An antibody Fv against an alphaproteobacterial phosphohydrolase

The binder covers a surface of the phosphohydrolase where an aspartate-rich loop runs between helices, bordered by arginines, an exposed tryptophan and a proline-bearing stretch.

Target: MAVTAEKYKTAYDLIAEGASIKKKATFRSFDESTAEDWAAIITYNDEGTQTQVLDLCLEHLEKLKHPQPASPVDRYEHSLQTATRAWRDGRDDDDEIIVAALLHDIGDFFAPHNHGDFCASVLKPYVRPEVYWIVKHHELFQGYHFFHHYGVDRNVREKHRGHEFFESCRQFCDDYDQTAFDPNYNTMPLEAFMPALHRVLDKPKNDPFSAS

Starting binder: VH: DVQLQESGPSLVKPSQTLSLTCSVTGDSSIYDLWSWIRKFPGNRLEYMGYVFYLGKTYYNPSLKSRISITRDTSKNQYYLDLNSVTTEDTATYYCANGRRGYWGQGTLVTVSA VL: DIVLTQSPATLSVTPGNSVSLSCRASQSVFDSLHWYQQKSHESPRLLIKFASQSVSGIPSRFSGSGSGTDFTLSINSVETEDFGMYFCQQRMFYPRTFGGGTKLEIK

Predicted structure:
Amino acid sequence: MAVTAEKYKTAYDLIAEGASIKKKATFRSFDESTAEDWAAIITYNDEGTQTQVLDLCLEHLEKLKHPQPASPVDRYEHSLQTATRAWRDGRDDDDEIIVAALLHDIGDFFAPHNHGDFCASVLKPYVRPEVYWIVKHHELFQGYHFFHHYGVDRNVREKHRGHEFFESCRQFCDDYDQTAFDPNYNTMPLEAFMPALHRVLDKPKNDPFSAS
Amino acid sequence: DVQLQESGPSLVKPSQTLSLTCSVTGDSSIYDLWSWIRKFPGNRLEYMGYVFYLGKTYYNPSLKSRISITRDTSKNQYYLDLNSVTTEDTATYYCANGRRGYWGQGTLVTVSA
Amino acid sequence: DIVLTQSPATLSVTPGNSVSLSCRASQSVFDSLHWYQQKSHESPRLLIKFASQSVSGIPSRFSGSGSGTDFTLSINSVETEDFGMYFCQQRMFYPRTFGGGTKLEIK
């Protein structure tokens, strides 16, 4: 069906015109919805509950403090230590690697069998493809260091050799992630990383609802 | 080890653009960043900015409207452009590897009519 | 910008004695503080990274300590080759900043 220019107005058009915006959408399915319904949703929904990814990431990072009696450190300490090791290796100007190091395990409670995919999906709007790829594959790559103790092929990561981000992921895992189990390490506190966290997570690289 | 060498003019007139090249040889990492730092008469050091291997830049706000740092990774060269110079931009200019702390020899650039 | 204050501005020492150079930050930079040496007509040389980490090729008589706002570079048994300028640099906040330097000179 053809839509003429004088007939169709978006929710944003209604808001810009100063139209009377109803307080609540009334549809029972998305197919029934109207521009007026979506003007209500845009106008009256609490942005704080849908856009503050950093706060949610920090909540999940805090959940990693749960005791792990057999492990040398809890995953909160491991996460901060991974970031600190990257920082001290001169990565202190690469905010996206530092944020990835801090947050690469945050899915462990929620998605214990694929937390790499969980965390990579959370970070995808905020980080470059290289960093997304590192986080997505870090479980496989760090397995080089321990899979053989489970009787599993430690070289599974080699199926990715030749990929443009293979070496980047190998370095992240070998140098920062698998080494981050020293309970006596002088690990930097979370406060040190907050500026980097804000620079990366306060705004996505591509907001589908903005011109840029 | 990494070796850095600055090159470019030693004299620039006021209002012109100062353009310098940093040539890098030796063992470099894809995660290195390359900085420009200048030392004024009287030994004051100023961090000017950097370019990351993947292209991200940072510029000191005091220079942001005048500075550009770019790269040509195929030549392993990094470039500083500083626009609209004045005599206050007279300094020794260094390129440096921020991660490893190596600096070039420096090149003195004098801005005078 | 983070201000780094180095003291003393000039330090005269007889070779063989030990010295300490101070760097104080206007707010905490945690351990993100580097020490550089620059001799006359030379490029700066990194001595200590991240407050206290050794750098390959630097003599063991150089050591660093401190965190937060107060940092110290120590030179045990100063040698004649050590005379020159010493700078601290913080890398916690943008822009990265340098201290004003300490000149180490022969007494």

All structures and binding outcomes here come from computation, not measurement. Numbering runs sequentially along each chain; binder residues carry VH or VL, and all others belong to the target. Each mutant is compared with the template, the best design so far.

1. Is VH R99Y + VL S32I affinity-enhancing, affinity-reducing or neutral? Prediction: affinity-reducing. In the template, VH R99 forms a salt bridge and a backbone hydrogen bond with D89 and rests against G90, while VL S32 hydrogen-bonds to W87. The substitutions remove a charge and a hydroxyl, and the mutant cannot be placed reliably. Either loss could be responsible.

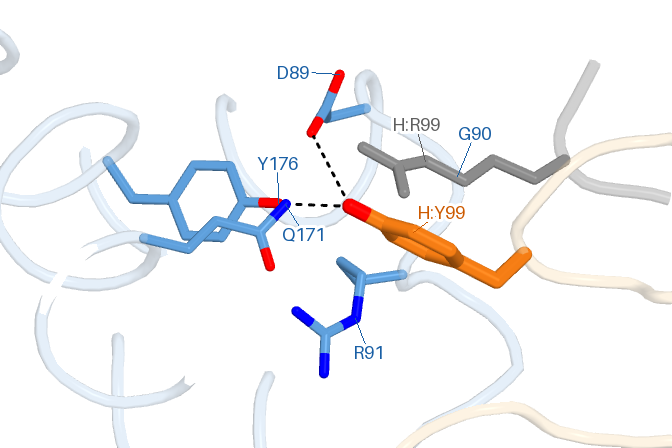
VH R99Y near target D89, G90 and R91, with the old side chain gray, the new one orange and target residues blue. Throughout, dashed lines are the polar contacts of just the one model drawn; the text counts only contacts that most of the models share.

2. Does VH K56R + VL F93L impair binding? Prediction: yes, severely. VH K56 only grazes D95, and VL F93 only brushes P195. Both substitutions are conservative, yet the mutant's position becomes uncertain. Such faint contacts do not explain the result.

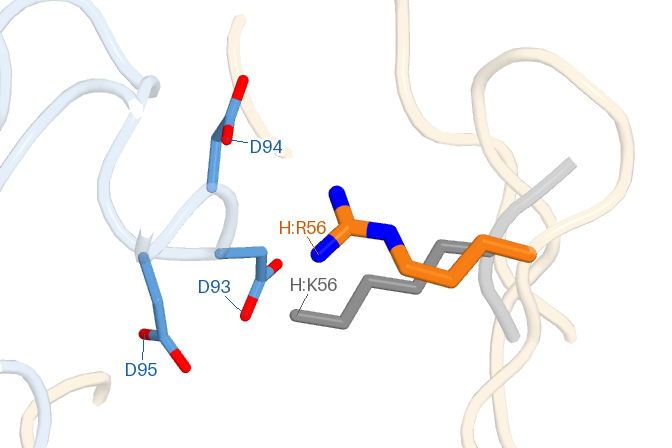
VH K56R, laid onto the template's pose, near target D93, D94 and D95.

3. Does VH Y31F + VL S32P help or harm binding? Prediction: it harms it greatly. VH Y31 lies against R91, S168 and Q171 and hydrogen-bonds to S168. Phenylalanine lacks its hydroxyl, while proline at VL 32 cannot keep serine's bond to W87 and may distort CDR-L1. No dependable complex emerges to separate these effects.

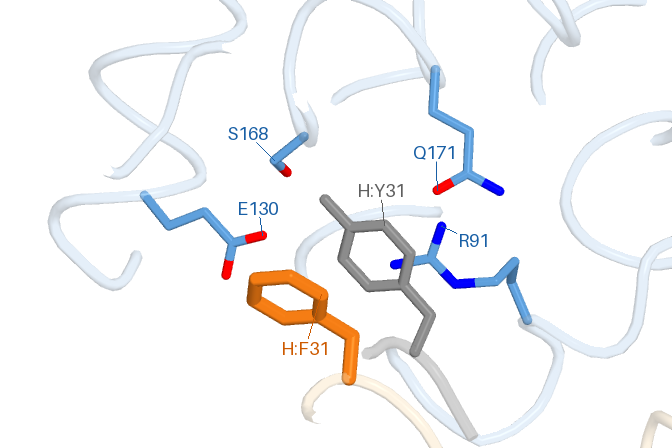
VH Y31F, laid onto the template's pose, near target R91, E130, S168 and Q171.

4. Before we order VH L33I + VL Y94S, does it hurt binding? Prediction: yes, badly. Both original residues touch D93, and VL Y94 also hydrogen-bonds to it and leans on R199. The new arrangement is unresolved. Serine is probably too short to span those partners, though isoleucine's branching may also matter.

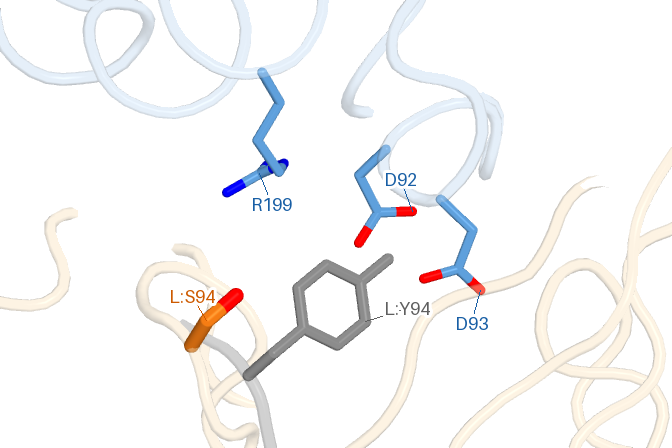
VL Y94S near target D92, D93 and R199.

5. Would VH R99P + VL F30V be a gain or a loss? Prediction: a large loss. Proline cannot pair with D89 as arginine does, and valine offers less surface than the VL F30 ring, which covers P189, E191 and A192. Either could account for the lack of a settled binding mode.

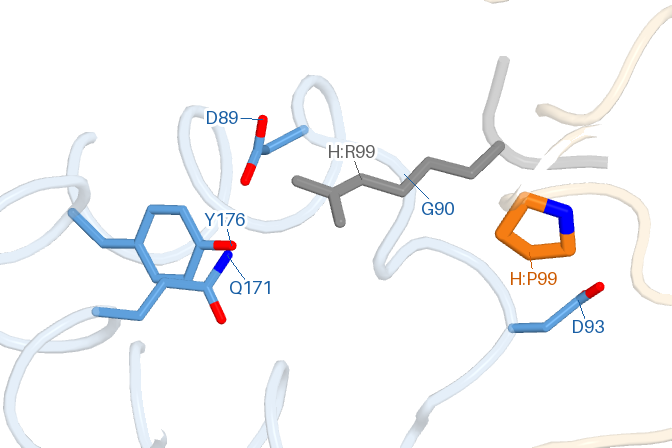
VH R99P near target D89, G90 and D93.

6. How would you classify VH F52K + VL Y94F? Prediction: strongly affinity-reducing. VH F52 sits against D94 and R128, so lysine could meet both attraction and repulsion there. VL Y94F keeps the ring but drops the hydroxyl that bonds to D93. With the mutant's placement in doubt, neither can be singled out.

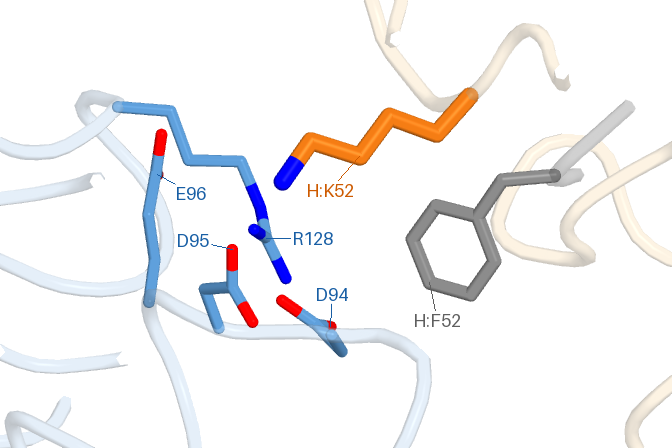
VH F52K near target D94, D95 and R128.

7. Does VL Y94E impair binding? Prediction: yes, heavily. This lone substitution replaces the ring contacting D93 and R199, and no trustworthy pose remains. Glutamate might have paired with R199, but lost aromatic surface and repulsion from D93 plausibly outweigh that.

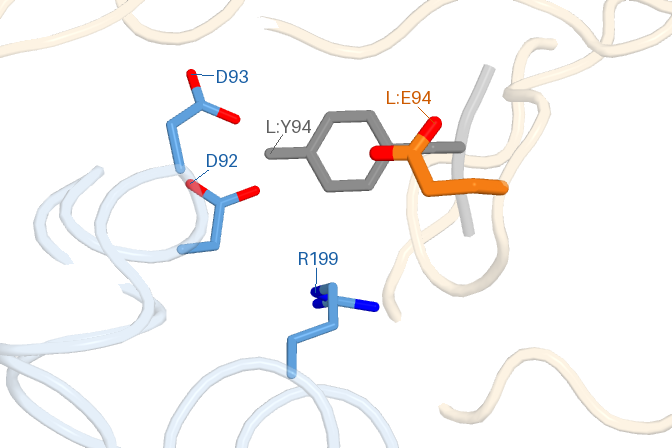
VL Y94E near target D92, D93 and R199.

8. Does VH I30F help or harm? Prediction: neither, really. Neither side chain holds a steady contact with the target, which probably explains the tolerance. Neighboring VH Y31 picks up contact with E130 to no clear benefit, and the starting design remains the template.

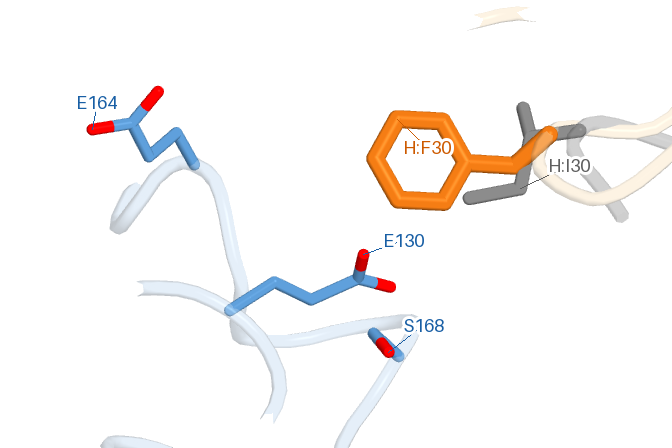
VH I30F near target E130, E164 and S168.

9. Suppose we order VL S32Y: does it hurt binding? Prediction: yes, binding suffers greatly. Serine hydrogen-bonds to W87, whereas the tyrosine mutant finds no convincing fit. Both carry a hydroxyl, but tyrosine holds it much farther out, and its ring probably crowds the site.

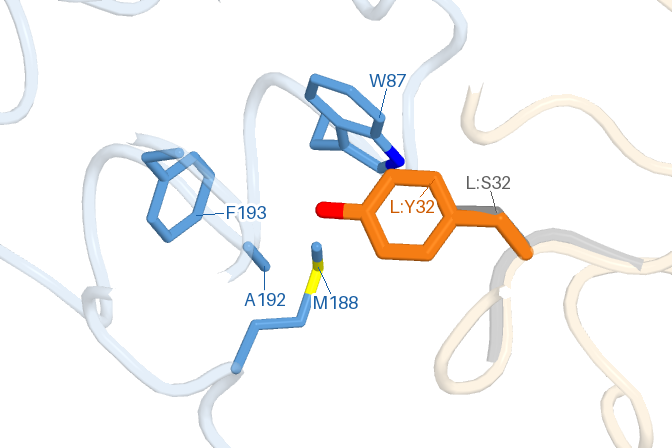
VL S32Y, laid onto the template's pose, near target W87, M188 and A192.

10. Would VH F52Q + VL F50I be a gain or a loss? Prediction: a heavy loss. Two rings go, one beside D94 and R128, the other against W87 and R88. Flat faces suit tryptophan and arginine, so isoleucine may substitute poorly at VL 50, but the pose is uncertain and glutamine may share the blame.

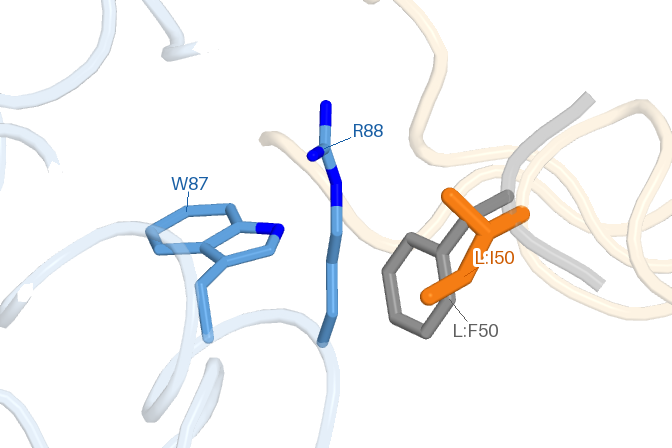
VL F50I near target W87 and R88.

11. Is VH F52K + VL F30K enhancing, reducing or neutral for affinity? Prediction: sharply reducing. The original rings touch D94 and R128, and P189, E191 and A192, respectively. Each lysine has an acid nearby, yet no reliable complex forms in the model. Charge apparently cannot replace both nonpolar contacts together.

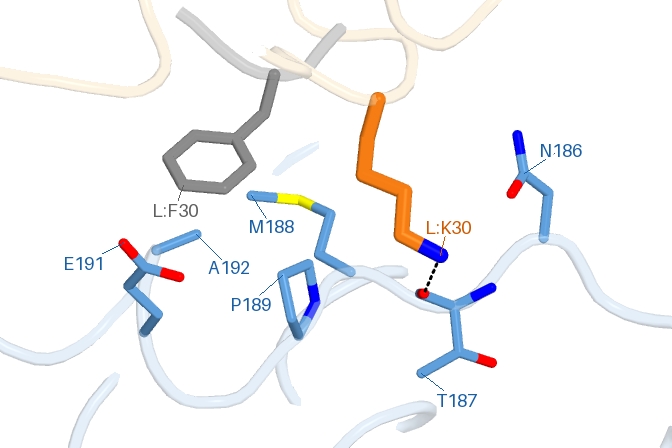
VL F30K near target P189, E191 and A192.

12. Does VL F30N + VL F50Q impair binding? Prediction: yes, markedly. Polar amides replace the rings covering P189 and A192 on one side and W87 and R88 on the other. The binder's position becomes doubtful, suggesting that at least one patch needs hydrophobic cover.

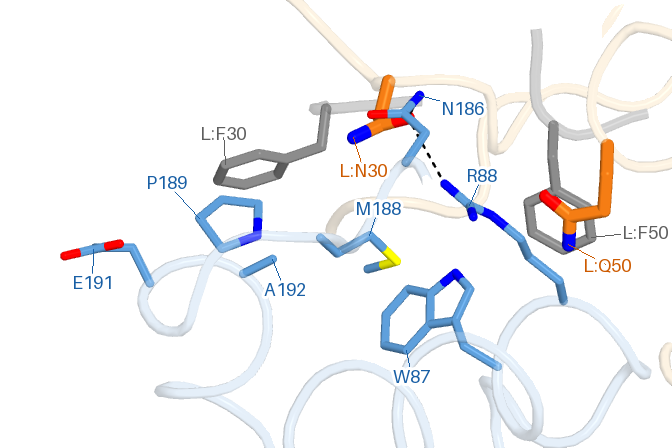
VL F30N + VL F50Q near target W87, R88, P189, E191 and A192.

13. Does VH L33S help or harm? Prediction: it helps greatly. Leucine merely touches D93; serine keeps that contact and adds a hydrogen bond. A small donor probably suits the carboxylate better than a hydrocarbon does. VH Y31 gains E130 but loses its R91 contact and S168 hydrogen bond, and VL R96 loses its salt bridge to D92. This mutant becomes the template.

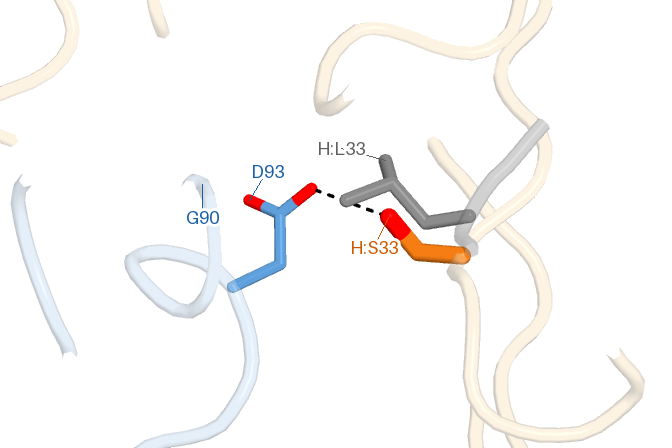
VH L33S near target G90 and D93.

14. Before VH L54S goes on the order sheet, does it hurt binding? Prediction: no, it helps. In the current template this leucine has no consistent contact, and serine only skims R128. The benefit may be indirect: VH Y53 trades resting against R128 for hydrogen bonds to R128 and E130, while VH Y31 leaves E130. The substitution is carried forward.

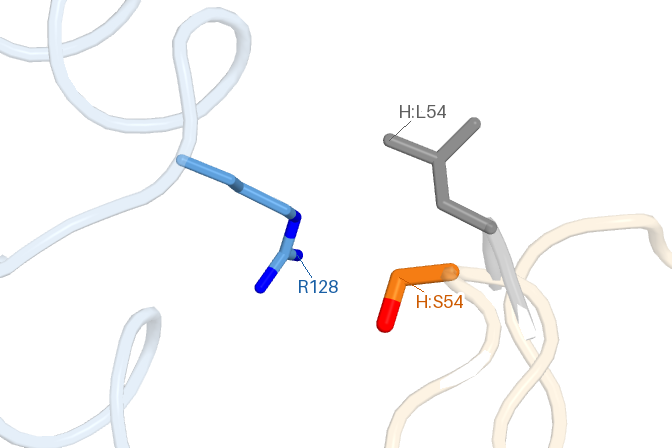
VH L54S near target R128.

15. Would VH Y31S + VH F52L be a gain or a loss? Prediction: a gain. VH Y31 touches R91 and S168; serine retains R91 and hydrogen-bonds to Q171. Leucine preserves the D94 contact, so VH 52 seems not to need a ring. The gain comes despite losing both VH Y53 hydrogen bonds and the one from VL Y94 to D93. Neither substitution is tested alone, and both join the template.

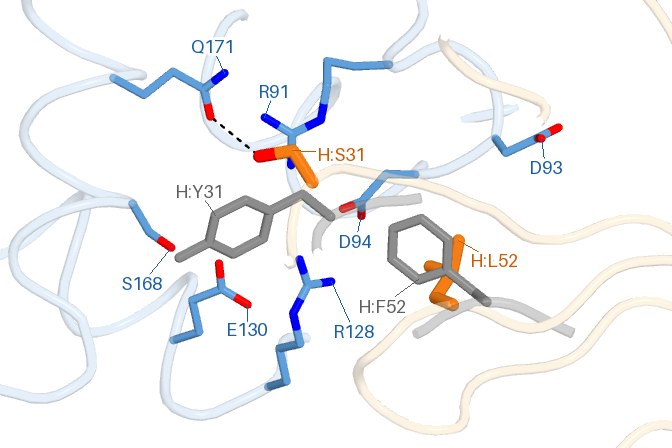
VH Y31S + VH F52L near target R91, D94, S168 and Q171.

16. How would you classify VH R99F + VL S32E? Prediction: strongly affinity-reducing. Phenylalanine lies against R88, D89 and G90 but forfeits arginine's salt bridge and hydrogen bond to D89. Glutamate keeps the W87 bond, touches M188 and pairs with R88. However, VL D31 exchanges its R88 salt bridge for a hydrogen bond to N186, and VL F50 loses W87. The new contacts, including small additions from CDR-L3, apparently cannot repay these losses.

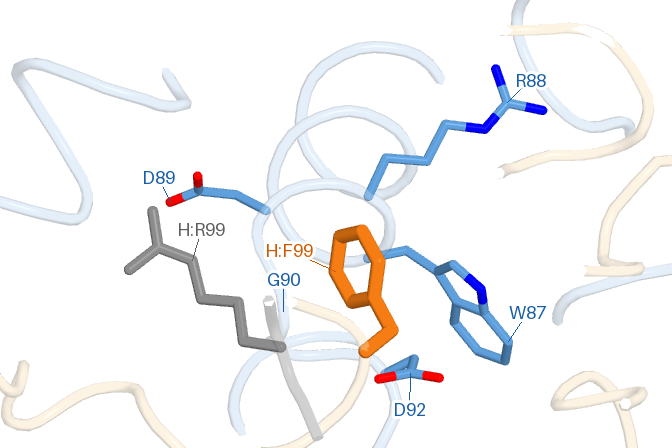
VH R99F near target R88, D89 and G90, with the old binder laid onto the new pose.

The best design is mutant 15, carrying VH Y31S + L33S + F52L + L54S with VL unchanged. It is predicted to bind far better than the start, with a confidently modelled interface.

Final binder: VH: DVQLQESGPSLVKPSQTLSLTCSVTGDSSISDSWSWIRKFPGNRLEYMGYVLYSGKTYYNPSLKSRISITRDTSKNQYYLDLNSVTTEDTATYYCANGRRGYWGQGTLVTVSA VL: DIVLTQSPATLSVTPGNSVSLSCRASQSVFDSLHWYQQKSHESPRLLIKFASQSVSGIPSRFSGSGSGTDFTLSINSVETEDFGMYFCQQRMFYPRTFGGGTKLEIK

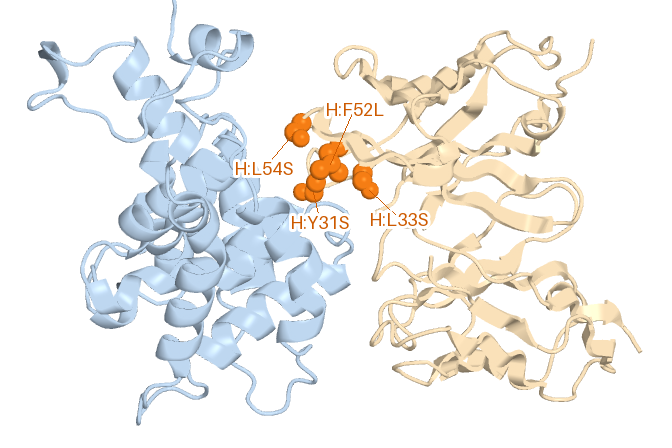
The final complex, with the target pale blue, the binder pale orange and side chains that differ from the start as orange spheres.

What does this target want? The predictions favor positive charges and hydrogen-bond donors around its acidic loop: VH R99 at D89, VL R91 and VL R96 at D92 and D93, and VH Y50 and especially the small VH S33 at D93. Beside that loop they favor VL F50 over W87 and R88, VL F30 over P189 and A192, and VL Y94 against R199, with VL M92 touching W87 and A192, VL S32 bonding to W87 and VL D31 pairing with R88. At the VH edge, they favor serine at 54 and, as a pair, serine at 31 with leucine at 52.

The clearest things to avoid are a bulky ring at VL 32 and an acid at VL 94. Replacing VH R99, VL F30 or VL F50 also always accompanies a predicted loss, although only in double mutants, so their individual importance remains an inference.